# Designing a minibinder against the Emilbogenvirinae tail assembly chaperone

The target is the tail assembly chaperone from Emilbogenvirinae.

Target sequence: MGTSFESLVSRAQKRNKGKNRKPFVLEIQDDDPITIAYPDAVKSMEYEAATTVREQIRILAGADYPRLMDLFRGEDISVVQILLTEMWDQWNDDSHDVPGGKEV

Starting binder: GDEELLRSWERQLRRRMRKLNAGRDLPDTYLWFAGIRITIAEVLARSPPSNPRARRVRRLFEAVSDKVARLRAAA

Folding the sequences together gives this model.
Amino acid sequence: MGTSFESLVSRAQKRNKGKNRKPFVLEIQDDDPITIAYPDAVKSMEYEAATTVREQIRILAGADYPRLMDLFRGEDISVVQILLTEMWDQWNDDSHDVPGGKEV
Amino acid sequence: GDEELLRSWERQLRRRMRKLNAGRDLPDTYLWFAGIRITIAEVLARSPPSNPRARRVRRLFEAVSDKVARLRAAA
Repeated sequence: MGTSFESLVSRAQKRNKGKNRKPFVLEIQDDDPITIAYPDAVKSMEYEAATTVREQIRILAGADYPRLMDLFRGEDISVVQILLTEMWDQWNDDSHDVPGGKEV
Repeated sequence: GDEELLRSWERQLRRRMRKLNAGRDLPDTYLWFAGIRITIAEVLARSPPSNPRARRVRRLFEAVSDKVARLRAAA
């Protein structure tokens, strides 16, 4: 009896329970939003090998990469830095449970 | 300024160091660090040398970087 791929997927899902892996949604005035999915295993390996921010964004954004580059044109580099920071903050928030605490 | 970014990273680097020391969620921390390390380095390079938060973030960044490197080398 060997290790099955499906068993690996199940074990990974248990390990990742409670993590906020929802797509990151970038709202754009008067245009369709850009939705960036948490990178799958292949994208994650490519992302880890990336040596530039531009390459990191290309890997994450996929088909939306040209739209992002057009949006960044004429903007300060901090816009890119803020975007990356917020995406990874969302994806690594262990307290992703819907707020179930008391409201004021 | 870069204070909002530095404040966020100070919090995240401390949190990630605790996870690294506990041996928890190592692959997630490796990917998070890979995802943001270039951006952190770029902002730190342009931060005034006298900025107290930037100095704290630099120390945390270096500590996390060193810990990640050691853990990965031992694996």

Nothing here is measured in the laboratory: all structures and effects on binding are computed predictions.

## 1. Tyr30 to Met

Changing Tyr30 to Met in the binder's second helix gives a poorer predicted binder. The tyrosine has no stable target contact, and the methionine only grazes target Glu48, so the contacts do not explain the loss. The starting design remains the running best.

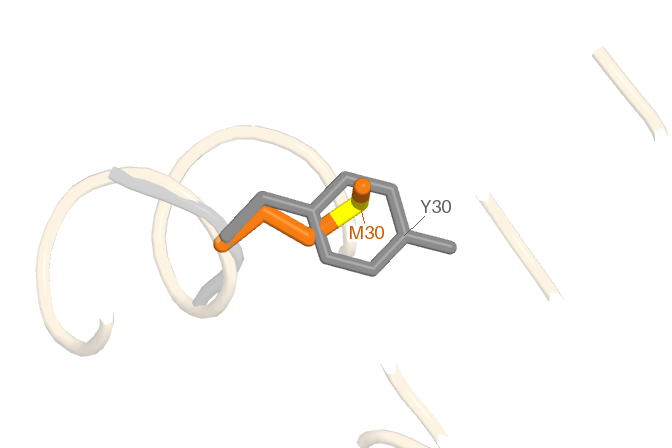
Tyr30 to Met, with the old side chain gray and the new one orange; target residues, blue in close-ups, are too distant to appear here. Throughout, dashed lines are the polar contacts of just the one model drawn; a bond that most other predictions lack is treated as absent in the text.

## 2. Trp9 to Thr

With Trp9 to Thr in the binder's first helix, the modelled interface deteriorates. Tryptophan rests against target Thr85 and hydrogen-bonds to it, whereas threonine makes no lasting contact, probably because it is too short. The substitution is dropped.

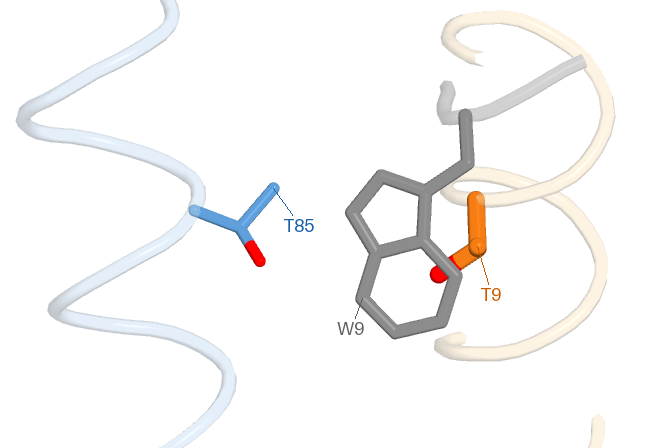
Trp9 to Thr, beside target Thr85.

## 3. Trp9 to Phe and Glu42 to Gln

This candidate combines Trp9 to Phe with Glu42 to Gln in the second helix, and is a better predicted binder. Phe9 loses the hydrogen bond to target Thr85 but still packs there, while Gln42 preserves the hydrogen bond to target Gln81.

Nearby, target Asp89 trades a hydrogen bond from binder Ser8 for a salt bridge with binder Arg11, and binder Gln12 engages target Thr85 and Asp89. These contacts may account for the gain, though neither substitution can be credited alone. Both enter the running best.

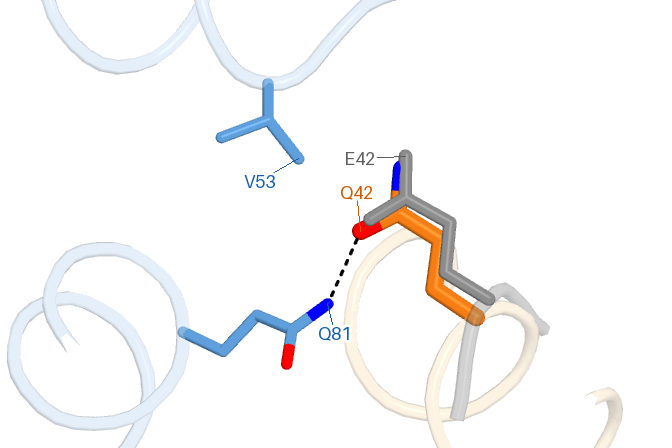
Glu42 to Gln, with target Val53 and Gln81.

## 4. Phe9 to Gln and Arg15 to Ser

Phe9 to Gln and Arg15 to Ser, both in the first helix, leave predicted binding about the same. Gln9 hydrogen-bonds to target Thr85, suggesting that a polar side chain of sufficient length can serve here. Ser15 gives up arginine's salt bridge to target Asp94 and its hydrogen bond to the backbone of target Asn92. Neither substitution is kept.

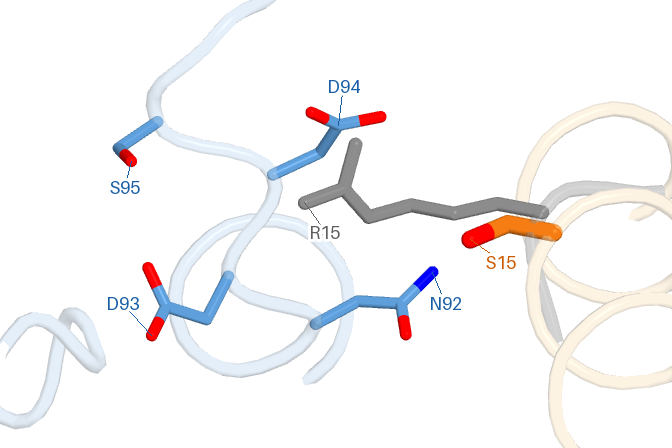
Arg15 to Ser, near target Asn92, Asp93 and Asp94.

## 5. Arg16 to Leu and Thr39 to His

When Arg16 to Leu in the first helix accompanies Thr39 to His in the second, the modelled interface deteriorates sharply. Leu16 loses the hydrogen bond and packing with target Asn92. Position 39 exchanges contact with target Gln81 for target Val53 and Leu84, where a bulky, polar ring may fit badly. This candidate cannot separate the two effects and is discarded.

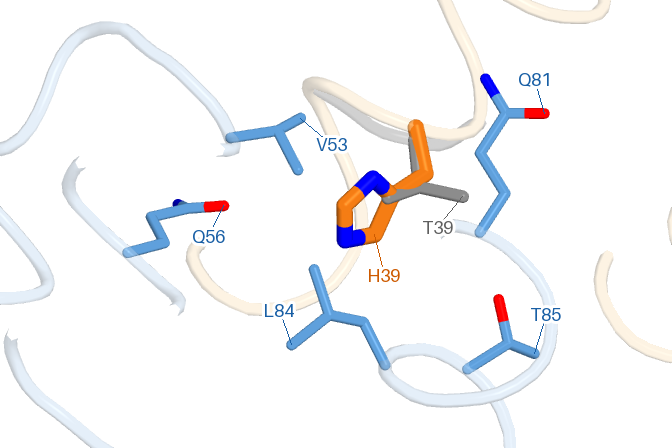
Thr39 to His, among target Val53, Gln81 and Leu84.

## 6. Asp28 to Gly

Asp28 to Gly, early in the second helix, makes little difference to predicted binding. Salt bridges to target Lys19 and Arg21 disappear, so they seem to contribute little overall, as is common when water competes for charged groups. The running best keeps Asp28.

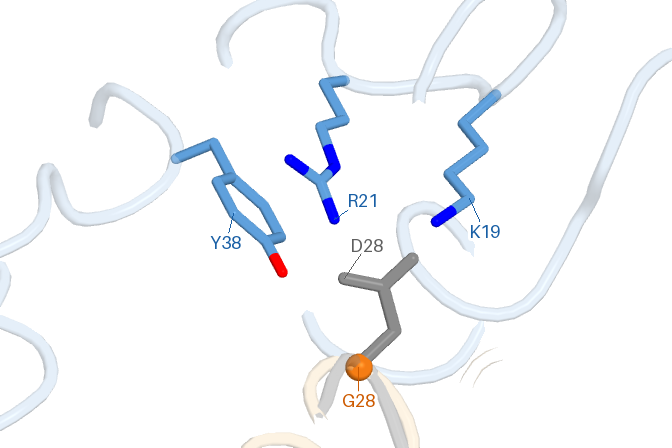
Asp28 to Gly, with target Lys19, Arg21 and Tyr38.

## 7. Arg15 to Gly

Changing binder Arg15 to Gly yields a comparable predicted binder, which is not adopted. Glycine retains none of the contacts with target Asn92 and Asp94. Because this substitution is made alone, it shows more directly than candidate 4 that the model can do without them.

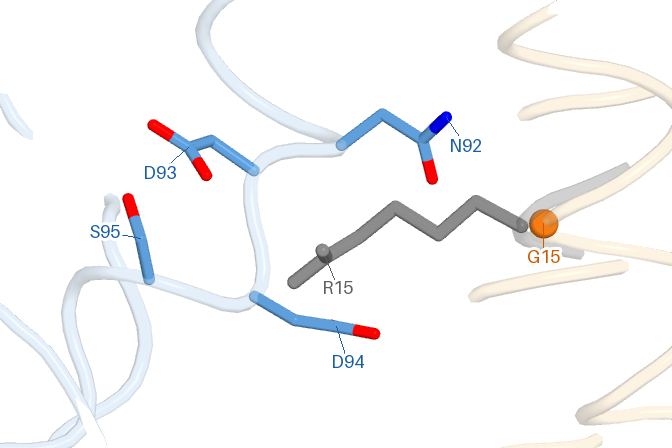
Arg15 to Gly, beside target Asn92, Asp93 and Asp94.

## 8. Ala34 to Phe

After Ala34 to Phe in the second helix, the modelled interface holds level. Both residues lie against target Glu48 and hydrogen-bond through their backbone to target Gln56. The larger ring is accommodated but finds no new partner, and Ala34 stays.

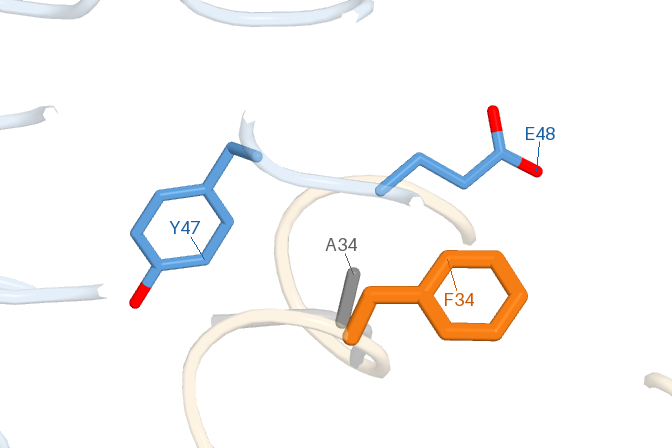
Ala34 to Phe, next to target Tyr47 and Glu48.

## 9. Leu5 to Tyr and Arg18 to Val

Two first-helix substitutions, Leu5 to Tyr and Arg18 to Val, produce a far poorer predicted binder. Leucine sits against target Gln81, Ile82 and Thr85. Tyrosine adds a hydrogen bond to the backbone of target Ser78 but loses Thr85, and binder Gln12 also loses its bond to that threonine.

Position 18 has no stable target contact in either form. Tyr5 is therefore the likelier cause, although valine's low helix propensity could contribute. The pair is rejected.

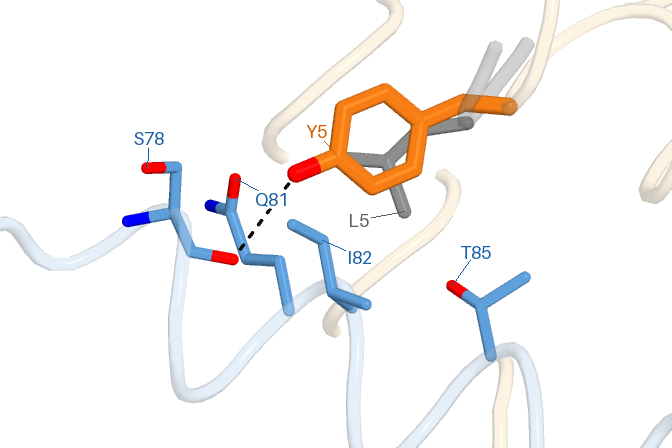
Leu5 to Tyr, with target Ser78, Gln81, Ile82 and Thr85.

## 10. Arg16 to Ile

With Arg16 to Ile in the first helix, the modelled interface improves, and this candidate becomes the running best. Isoleucine gives up the contacts with target Asn92 and forms no steady replacement. A close approach between binder Asp25 and target Asp94 also disappears, possibly easing repulsion, but that happens in candidate 5 too, so the contacts do not fully explain the gain.

Since leucine and isoleucine both release target Asn92, His39 now looks the likelier problem in candidate 5.

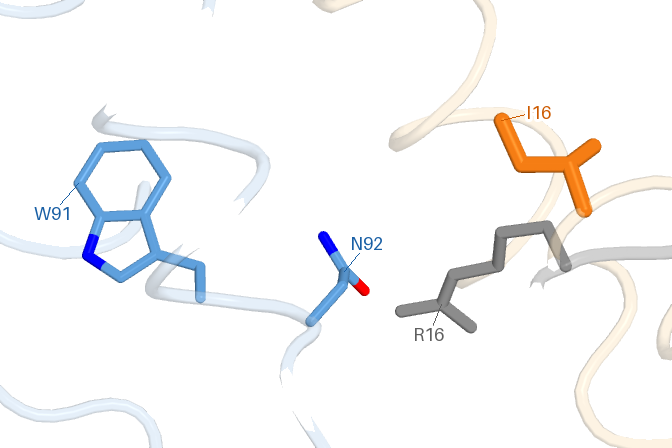
Arg16 to Ile, near target Trp91 and Asn92.

## 11. Tyr30 to Leu and Ala34 to Pro

Pairing Tyr30 to Leu with Ala34 to Pro in the second helix makes a much poorer predicted binder. Pro34 retains alanine's contacts with target Glu48 and Gln56, and Leu30 loses only a glancing touch on Glu48. Among other shifts, binder Leu31 no longer rests on target Tyr47.

Proline lacks the amide hydrogen needed for helical hydrogen bonding and may distort this segment, though Leu30 could share responsibility. Neither is carried forward.

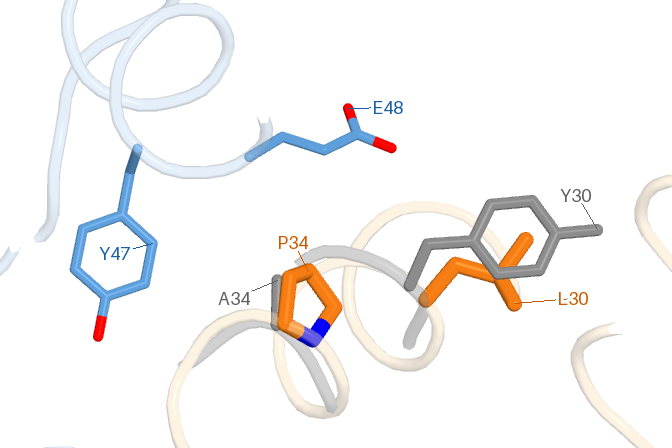
Ala34 to Pro and Tyr30 to Leu, with target Tyr47 and Glu48.

## 12. Phe9 to Leu

Phe9 to Leu in the first helix leaves the modelled interface about as good as before. Leucine still packs against target Thr85, supporting the inference that reach matters more here than an aromatic ring. Phe9 is retained.

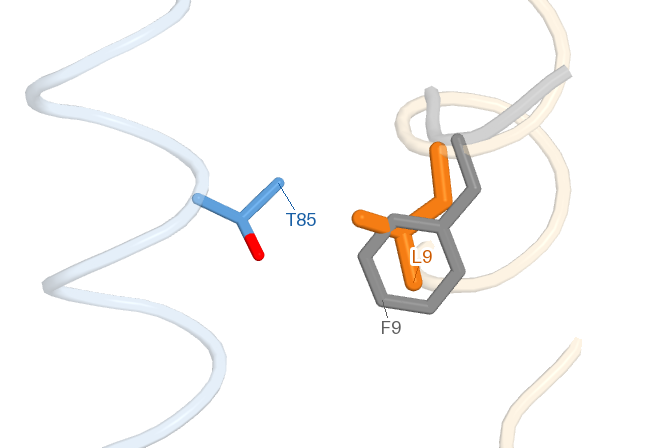
Phe9 to Leu, beside target Thr85.

## 13. Leu5 to Arg and Asp28 to Asn

On combining Leu5 to Arg with Asp28 to Asn, the modelled interface deteriorates greatly. Arg5 touches target Ser78 and Ile82 but leaves Gln81 and Thr85, while neutral Asn28 forfeits the salt bridges to target Lys19 and Arg21.

Candidate 6 loses those bridges without penalty, so the probable cause is a long, charged side chain replacing leucine's compact, nonpolar one. The running best stands.

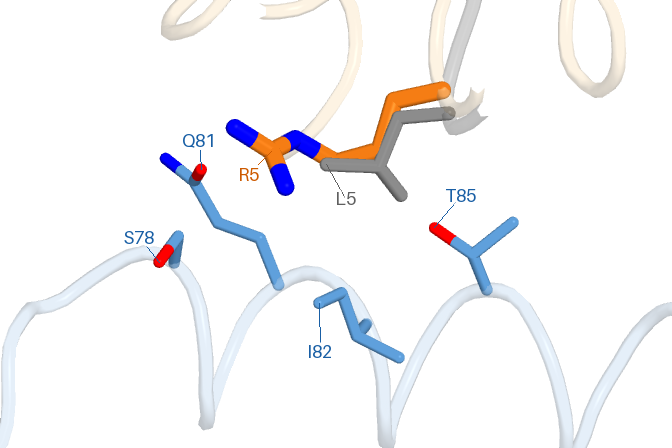
Leu5 to Arg, with target Ser78, Gln81, Ile82 and Thr85.

## 14. Leu31 to Val and Ile38 to Asn

The candidate carrying Leu31 to Val and Ile38 to Asn, both in the second helix, is a poorer predicted binder and is set aside. The shorter Val31 still reaches target Ser44 and Trp88 but loses Tyr47 and Glu48. Asn38 trades packing against target Thr51, Thr52 and Val53 for hydrogen bonds to target Gln56 and the Ala50 backbone. The new polar contacts apparently fail to repay the lost packing, though each substitution's share is unknown.

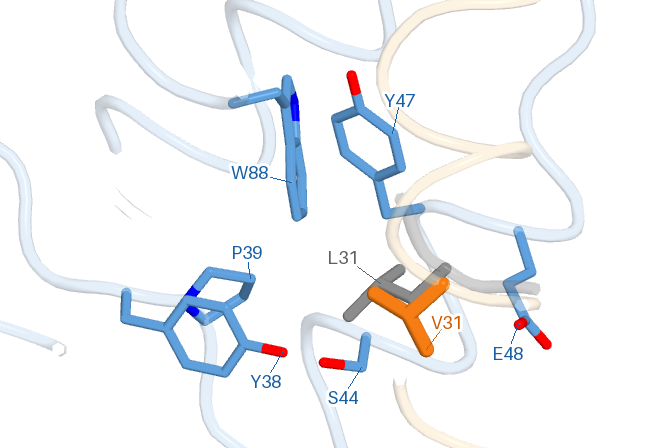
Leu31 to Val, among target Ser44, Tyr47, Glu48 and Trp88.

## 15. Asp25 to Tyr

Asp25 to Tyr, in the loop between the binder's first two helices, scarcely alters predicted binding. Salt bridges to target Arg15 and Lys19 give way to packing against that lysine. The two arrangements may be of similar value, and Asp25 stays.

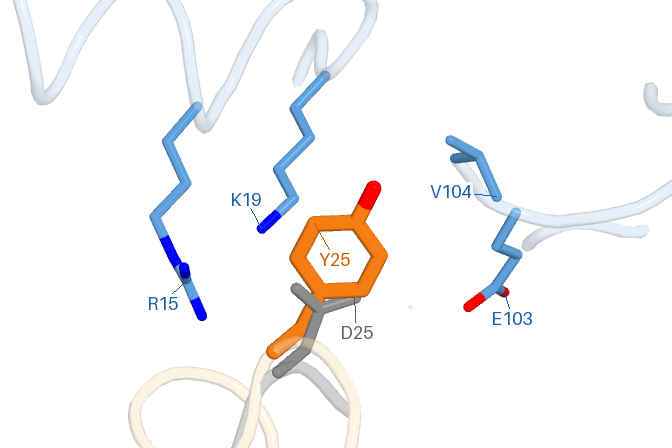
Asp25 to Tyr, near target Arg15 and Lys19.

## 16. Arg15 to Leu

Changing binder Arg15 to Leu gives neither a better nor a poorer predicted binder. The bonds to target Asn92 and Asp94 again vanish without evident cost, now with Ile16 alongside. The running best is unchanged.

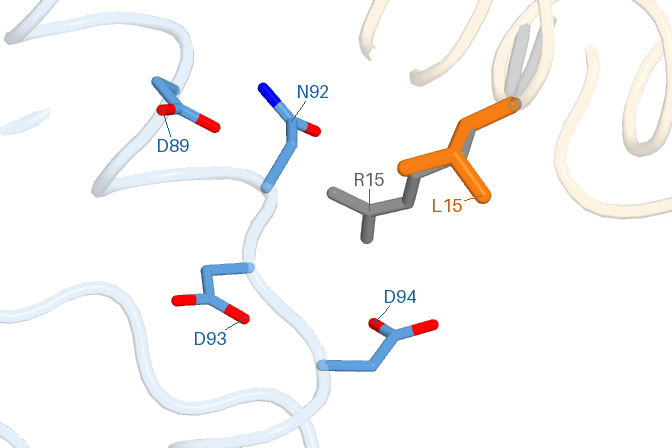
Arg15 to Leu, with target Asp89, Asn92 and Asp94.

## 17. Tyr30 to Met and Arg72 to Leu

With Tyr30 to Met in the second helix and Arg72 to Leu in the third, the modelled interface holds steady. Position 30 still only brushes target Glu48, and Leu72 loses the salt bridge to it. The contacts do not reveal why Met30 is tolerated here but not in candidate 1; both the background and the accompanying substitution differ. Neither substitution is adopted.

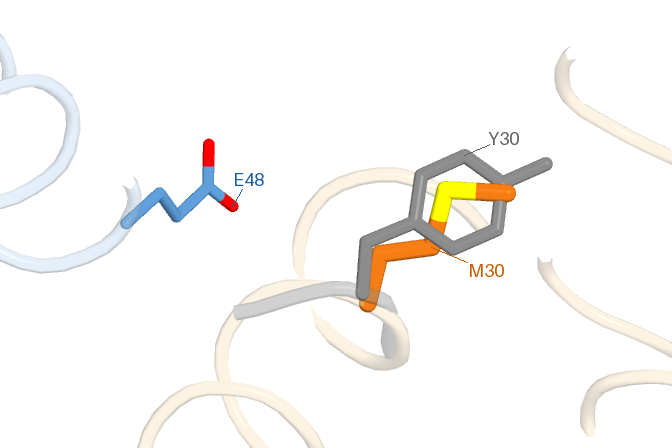
Tyr30 to Met, beside target Glu48.

## The resulting design and what the target favors

Candidate 10 is the overall best, carrying Trp9 to Phe, Arg16 to Ile and Glu42 to Gln. It is a far better predicted binder than the starting design, and its interface is modelled with confidence.

Final binder: GDEELLRSFERQLRRIMRKLNAGRDLPDTYLWFAGIRITIAQVLARSPPSNPRARRVRRLFEAVSDKVARLRAAA

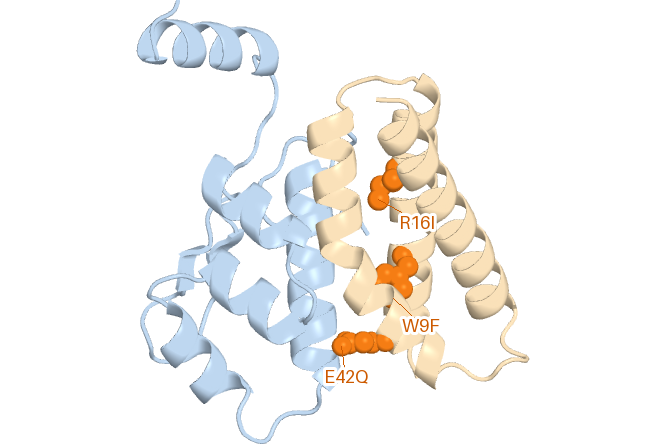
The whole final complex, with the target pale blue, the binder pale orange and side chains that differ from the start as orange spheres.

The predictions favor well-fitted packing from the binder's first two helices. In the first, they favor leucine at position 5, against target Gln81, Ile82 and Thr85, and a side chain at position 9 long enough to reach Thr85, such as phenylalanine or leucine. Isoleucine is preferred to arginine at position 16, for reasons that remain unclear.

In the second helix, the preferred design places nonpolar Leu31 against target Tyr47 and Trp88, and Ile38 against target Thr51 to Val53. Binder Thr39 presents a small side chain to target Gln81, which also hydrogen-bonds with binder Gln42 and Arg46. The evidence for positions 5, 31, 38, 39 and 42 comes only from paired substitutions, and Arg46 is never varied.

Salt bridges from binder positions 15, 25 and 28 appear individually dispensable. The predictions argue against threonine at position 9 and, less certainly, against tyrosine or arginine at 5, replacing Tyr30, proline at 34, histidine at 39, and shorter or polar side chains in place of Leu31 and Ile38.